The target is OorD, a subunit of 2-oxoglutarate-acceptor oxidoreductase: MAKMSAPDGVAVWVNEDRCKGCDICVSVCPAGVLGMGIEKERVLGKVAKVAYPESCIGCVQCELHCPDFAIYVADRKDFKFAKVSKEAQERSEKVKANKYMLLEETILEGRGK

We start from a helical minibinder of 91 residues: GGMSFEEVFNLIDDGDEYSEIFKIKMKFIYEMGKRMKSKKEVKRYFKEFEERFKRHIKNRKRRRKHYKKFYKKFKKFEKLYLKNYKKIKNQ

Structure prediction before any mutation:
């Protein structure tokens, strides 16, 4: 049975059982929070992973655009003041240029698990 | 003659504040439907999509207005897709 909601304390969560690997959520994230990880048994060989949850600004675009309804963004009051840092914006461009896949440095840091 | 995603979407779209989000989501559904081997499989995919959608909105009540508008457009999309299955498949 697939999970219905995010665990407590997480800014954004992906139900990997529902994700079909379409890249849309990575493409719409302004802060490079998400990236695709290889999962060979999946429909497109990949699923969305949360790599930089601390960068999430709560814009909900990933949740709203997901055609599989696999992404949940927390309802947090501190999102009201969140801004995209220069580092996060630059990472967002790098991951998009990397065919939406997790960057090598992200994987080496043990992120996107 | 086929029937493109743009032709199907333009029959449904009313230009509201959610149109761009719906367009992206509907494009994905359109392309997934083209990967199915039969109209029966397309019907099954749309039914499973609807079930996932309904389960999702139970947990996201604060976003209810968006999801209600999406659901209405999805049902129109589903009807048009199935009615025009052969034309879409030939696209």
């Amino acid at each position: 049975m697939a999970k219905m909601s995010a665990p407590d304390g997480v800014a954004v969560w992906v139900n990997e059982d529902r994700c079909k690997g379409c890249d849309i959520c990575v493409s719409v994230c302004p802060a490079g929070v998400l990236g695709m990880g290889i999962e060979k048994e999946r429909v497109l060989g990949k699923v969305a992973k949360v790599a930089y949850p601390e960068s999430c600004i709560g814009c909900v675009q990933c949740e709203l655009h997901c055609p599989d309804f696999a992404i949940y963004v927390a309802d947090r009051k501190d999102f009201k003041f969140a801004k995209v840092s220069k580092e996060a914006q630059e990472r967002s461009e790098k991951v998009k240029a990397n065919k939406y896949m997790l960057l090598e440095e992200t994987i080496l840091e043990g992120r996107g698990k | 003659g086929g029937m493109s995603f743009e032709e199907v979407f333009n029959l449904i779209d009313d230009g509201d504040e959610y149109s761009e989000i719906f367009k992206i989501k509907m494009k994905f559904i359109y392309e997934m439907g083209k990967r199915m081997k039969s109209k029966k499989e397309v019907k099954r995919y749309f039914k499973e999509f609807e079930e996932r959608f309904k389960r999702h909105i139970k947990n996201r009540k604060r976003r209810r207005k968006h999801y209600k508008k999406f659901y209405k457009k999805f049902k129109k999309f589903e009807k048009l897709y199935l009615k025009n299955y052969k034309k879409i498949k030939n696209q």

The site centers on the target's helical residues E63, L64 and H65 and the following loop, which carries P67 and F69. Around them lie the basic R18 and K20, the aromatic Y72 and the acidic D75. The binder meets this surface with helices 2, 3 and 4 and the loop joining the last two. All structures and effects here come from a model that predicts the complex and scores its interface, with no experiment to confirm them. Each round modifies the best design so far, which we call the template.

We begin in helix 3 with R52→L, and predicted binding is essentially unchanged. The arginine sits near the like charge of target K20, whereas leucine rests against target R18 and F69. Elsewhere, binder R62 reaches target K77, and binder R55 no longer lies close to target R18. Trading charge for nonpolar contact brings no evident net benefit, so R52 stays.

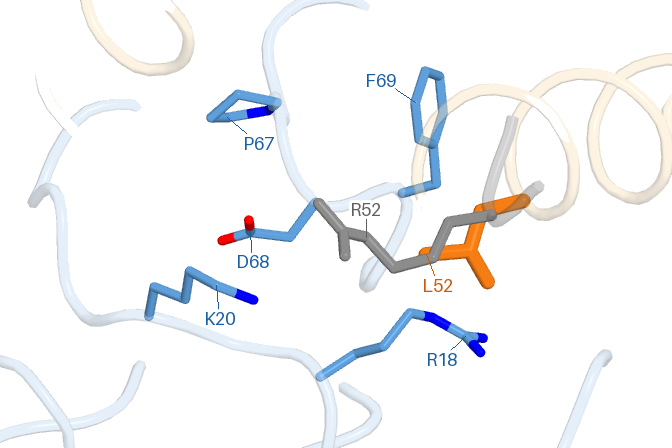
R52→L beside target R18, K20 and F69, with the old side chain gray, the new one orange and target residues blue. Here and below, any dashes link polar atoms that lie close in one sampled model; the text follows the consensus of the predictions, so the two can differ.

Next comes M26→F + F53→I, which is computed to be favorable. Position 26, in helix 2, has no stable contact with the target before or after, and position 53, in helix 3, meets target F69 either way. The differences appear elsewhere: binder F28 reaches target L44, and binder M32 and Y45 reach target K20, while binder H56 leaves target E63. The helices may settle differently, though we cannot credit either substitution alone. Both enter the template.

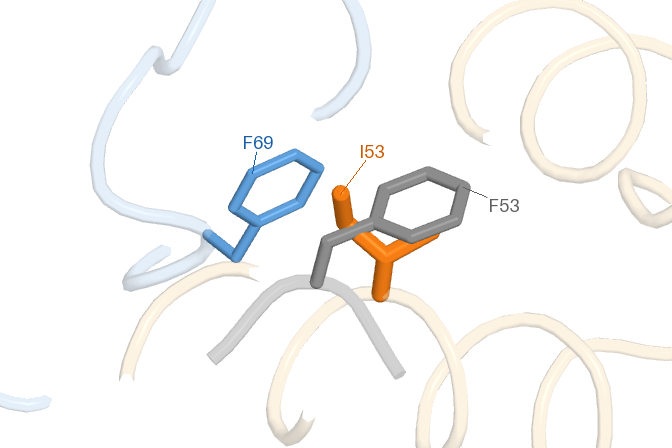
F53→I next to target F69.

With I29→M + R52→K, predicted binding is much weaker, and the model cannot place the binder reliably. In the template, I29 of helix 2 only grazes target P67. R52 now lies against target R18 and F69 and hydrogen-bonds to the backbone of target D68. Lysine might not reproduce that arrangement, but leucine is tolerated here in the starting design, so the methionine or the combination could be responsible. We keep neither.

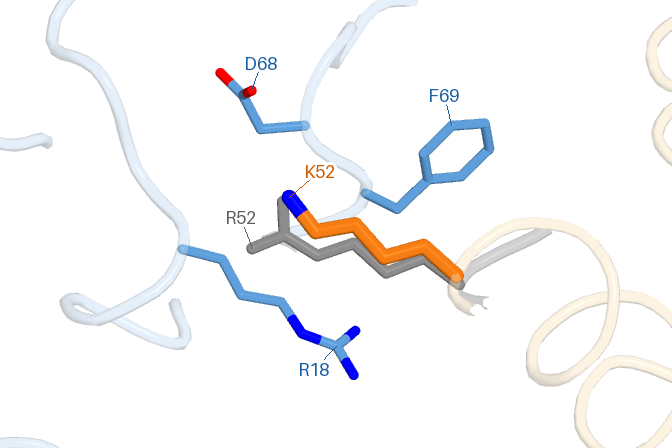
R52→K among target R18, D68 and F69.

H56→N, in helix 3, comes out level by the score. Histidine leans on target F69 and Y72, while the smaller asparagine just brushes them and target M4. Close contact from this ring appears dispensable, but with nothing gained, the template retains H56.

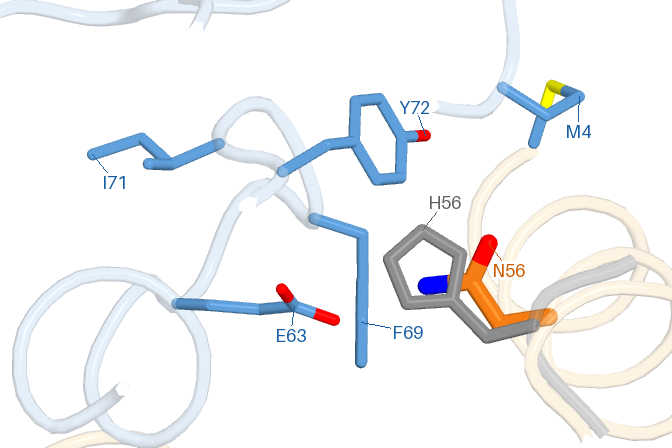
H56→N near target M4, F69 and Y72.

In the loop after helix 3, R60→N gives a predicted loss. Arginine forms a salt bridge with target E63, lies along Y72 and hydrogen-bonds to the backbone of V73. Asparagine manages only a hydrogen bond to E63. The position probably needs both reach and positive charge, and R60 remains.

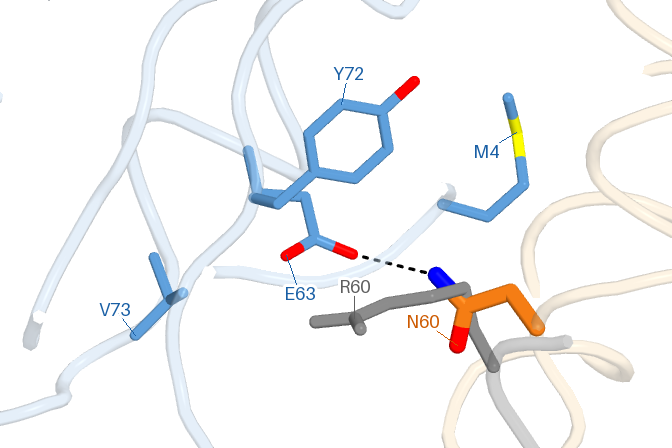
R60→N with target E63, Y72 and V73.

Over in helix 2, F28→V is expected to reduce affinity. The phenyl ring spans target K20, C22, L44 and P67, of which valine reaches only P67. Binder Y45 also loses target K20, and binder R52 no longer rests on target R18. Valine is hydrophobic too, but seems too small to cover this patch, so we keep phenylalanine.

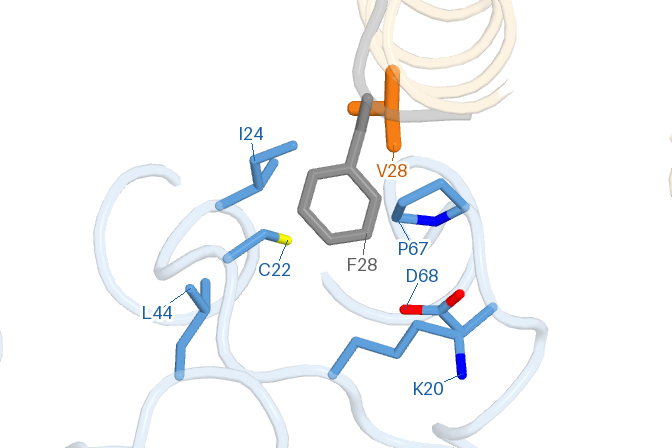
F28→V facing target K20, C22, L44 and P67.

Farther along that helix, R35→G is computed to be unfavorable. Arginine only skims target V43 and L44, and glycine makes no lasting contact. Other contacts also disappear: binder F28 with target L44, binder Y45 with target K20, and binder R63 with the backbone of target V73. Glycine tends to destabilize helices, which could explain such scattered effects. The template is unchanged.

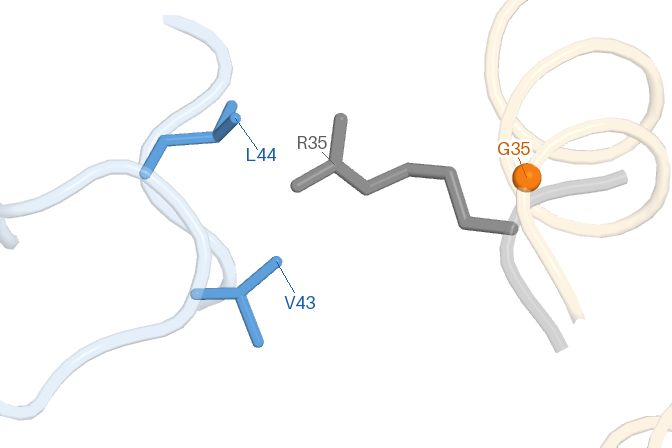
R35→G beside target V43 and L44.

The binder's I24→Q, also in helix 2, is inferior by the score. Isoleucine fits against the target's own I24 and H65, whereas glutamine hardly meets them, and binder R62 stops resting on target D75. A polar amide is presumably a poor replacement in this largely nonpolar contact, and we set it aside.

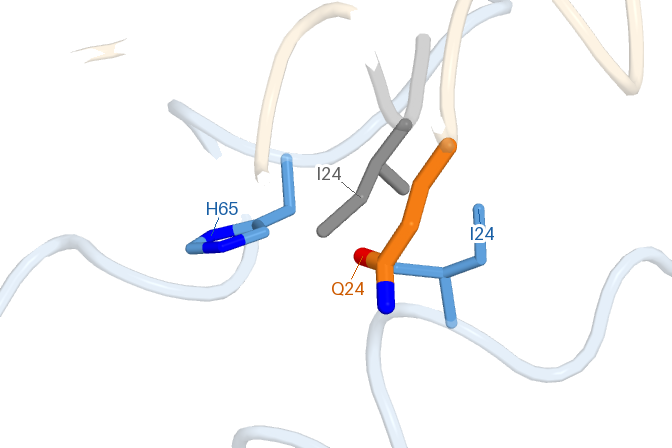
Binder I24→Q opposite target I24 and H65.

The pair I21→N + F49→K brings a large predicted loss, leaving no dependable bound arrangement. In the template, I21 of helix 2 covers target L64 and H65, and F49 of helix 3 covers target P67 and F69. Both substitutions put polar groups where hydrophobic ones meet the target, a plausible cost that this round cannot divide between them. Neither goes forward.

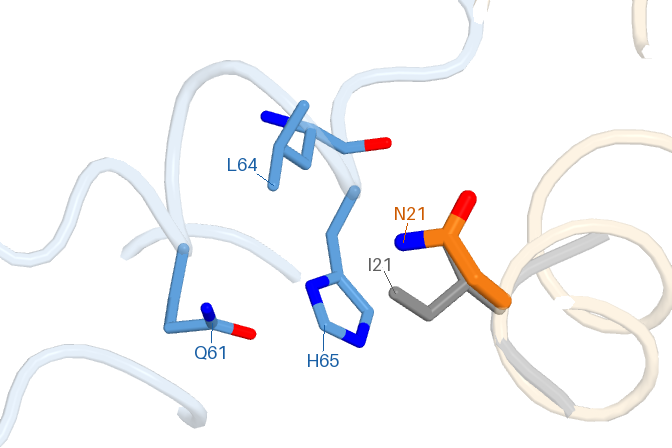
I21→N near target Q61, L64 and H65, with the variant overlaid on the template's pose.

Back in the loop, R63→W is expected to reduce affinity sharply. Arginine lies against target V60 and E63, forms salt bridges with E63 and D75, and hydrogen-bonds to the backbone of V73. With tryptophan, the binder's placement becomes uncertain. A bulky, neutral ring is unlikely to satisfy this acidic patch, so R63 stays.

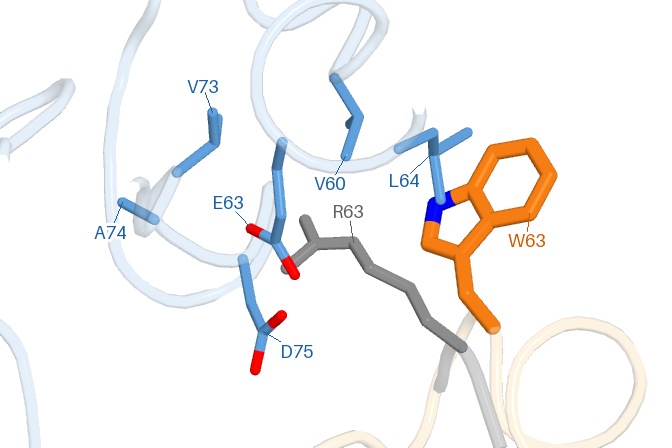
R63→W among target V60, E63, V73 and D75, with the variant superimposed on the template's pose.

In helix 2, K25→W is computed to be strongly unfavorable, and no trustworthy complex emerges. Lysine runs along target H65, C66 and P67 and donates a hydrogen bond to the backbone of L64. This is where a target helix ends, and exposed carbonyls at such places often suit a positive group. Tryptophan lacks that charge and may be too wide, so we discard it.

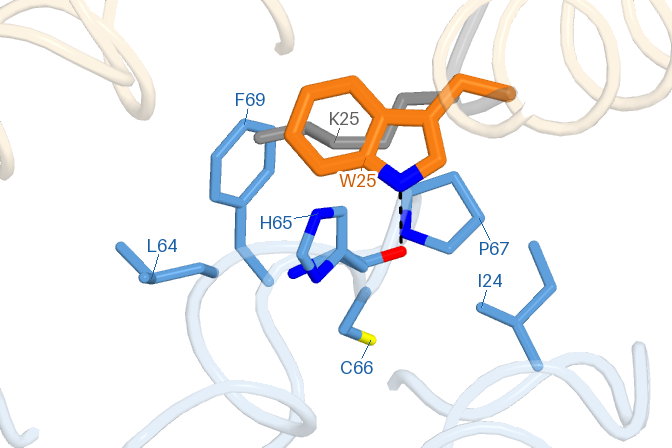
K25→W beside target L64, H65, C66 and P67.

At the same position, K25→R is far inferior by the score, again without a reliable placement. Arginine preserves the charge, so charge alone is not enough. Taken together, the two variants suggest that the approach to the target's L64 backbone suits lysine's slim chain and compact tip. The template keeps K25.

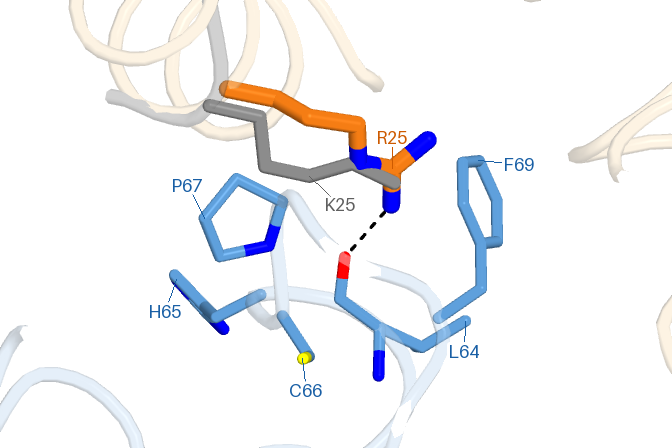
K25→R with target L64, H65, C66 and P67.

At the end of helix 3, N59→E yields a predicted gain. Asparagine has no persistent target contact in the template, and glutamate only brushes target Y72, so the contacts do not explain the result. E59 joins the template.

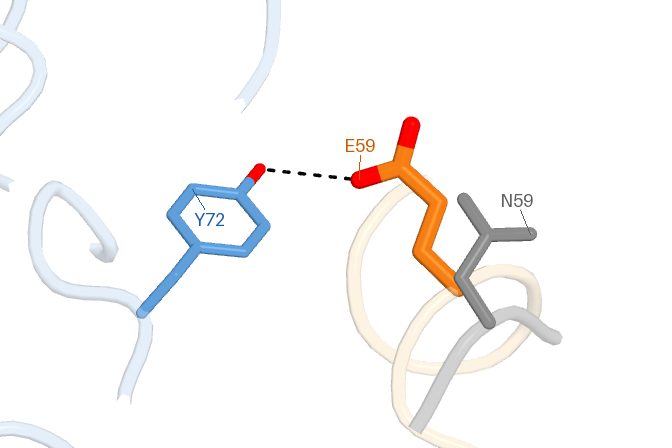
N59→E next to target Y72.

One helical turn earlier, R55→E is expected to enhance affinity. The binder's arginine sits close to target R18, and glutamate turns that pairing of like charges into a salt bridge. This apparently outweighs the loss of binder R35's hydrogen bond to the target V43 backbone, binder F49's contact with target F69, and binder R52's salt bridge with target D68. We carry E55 forward.

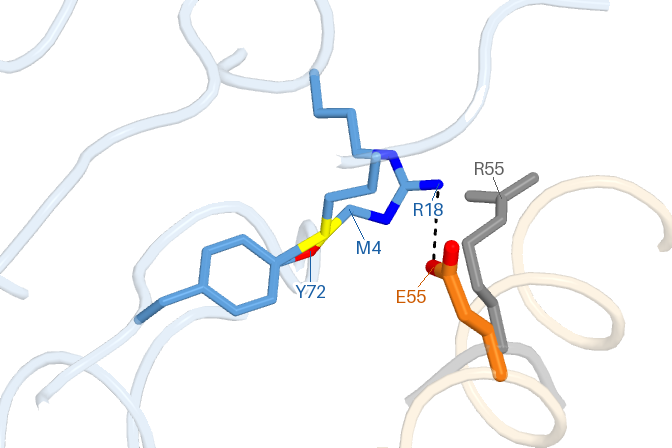
R55→E near target M4, R18 and Y72.

With F28→H + M32→Q, both in helix 2, predicted binding is far weaker. Histidine holds on to target C22 and P67 but gives up K20 and L44, and glutamine loses methionine's contacts with target K20 and V43. Binder Y45 also leaves target K20 and binder K25 leaves target C66, although binder F49 regains target F69. As with F28→V, the patch seems to prefer broad nonpolar cover, but the share of each substitution is unknown. Both are dropped.

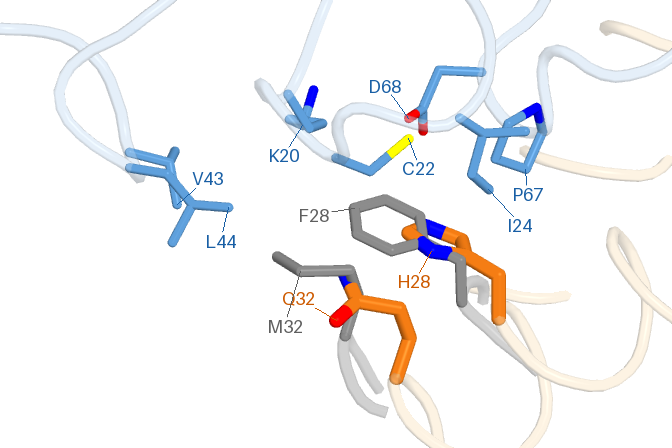
F28→H + M32→Q facing target K20, C22, V43, L44 and P67.

F49→V + H66→F is superior by the score. In helix 3, valine gives up phenylalanine's contact with target P67 and only grazes F69. In helix 4, the new phenylalanine sits on target L64, as histidine does in the template. Binder K25 now hydrogen-bonds to the backbone of target C66 instead of resting against that residue, and reaches target F69, while binder R52 bonds to the backbone of target R18. A less polar partner for L64 could help, as could extra room near binder K25, but neither substitution is tested alone. Both are kept.

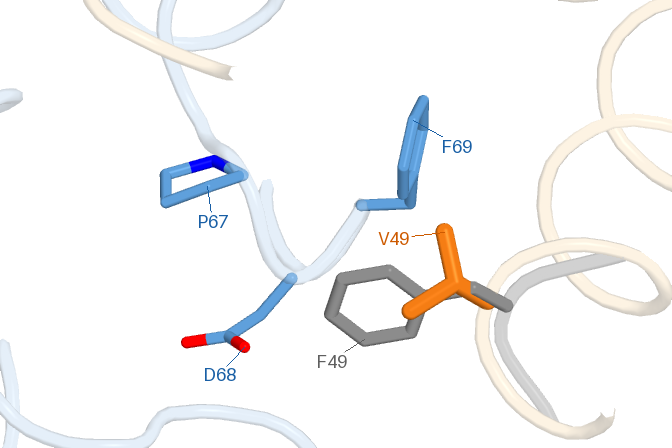
F49→V beside target P67, D68 and F69.

The best design overall therefore carries M26→F + F49→V + F53→I + R55→E + N59→E + H66→F. Its interface is confidently modelled, and its predicted binding is much stronger than that of the starting design.

Here is its sequence: GGMSFEEVFNLIDDGDEYSEIFKIKFKFIYEMGKRMKSKKEVKRYFKEVEERIKEHIKERKRRRKFYKKFYKKFKKFEKLYLKNYKKIKNQ

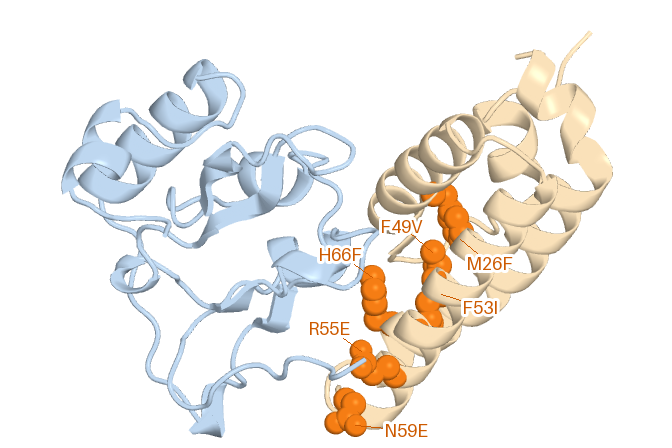
The whole final complex, with the target pale blue, the binder pale orange and side chains that differ from the start as orange spheres.

So what does OorD want from a binder? Along helix 2, the predictions favor hydrophobic cover: isoleucine at 24 against target I24 and H65, and a large nonpolar ring at 28 over target K20, C22, L44 and P67. Binder I21 and M32 extend that surface, though their evidence comes from paired substitutions. Position 25 favors lysine, reaching the backbone of target L64 and C66. In the best design, binder I53 and F70 also meet target F69, binder F66 covers target L64, and a small nonpolar residue suffices at 49.

Around this center, the predictions favor complementary charge, with arginines at 60 and 63 for the target's E63 and D75 patch and glutamate at 55 for target R18. Glutamate is also preferred at 59, for less evident reasons, while 52 tolerates leucine and 56 asparagine in the templates tested. The predictions argue against shrinking the ring at 28, making the hydrophobic contacts polar, placing glycine at 35, enlarging the lysine at 25, or replacing the arginines at 60 and 63 with neutral side chains.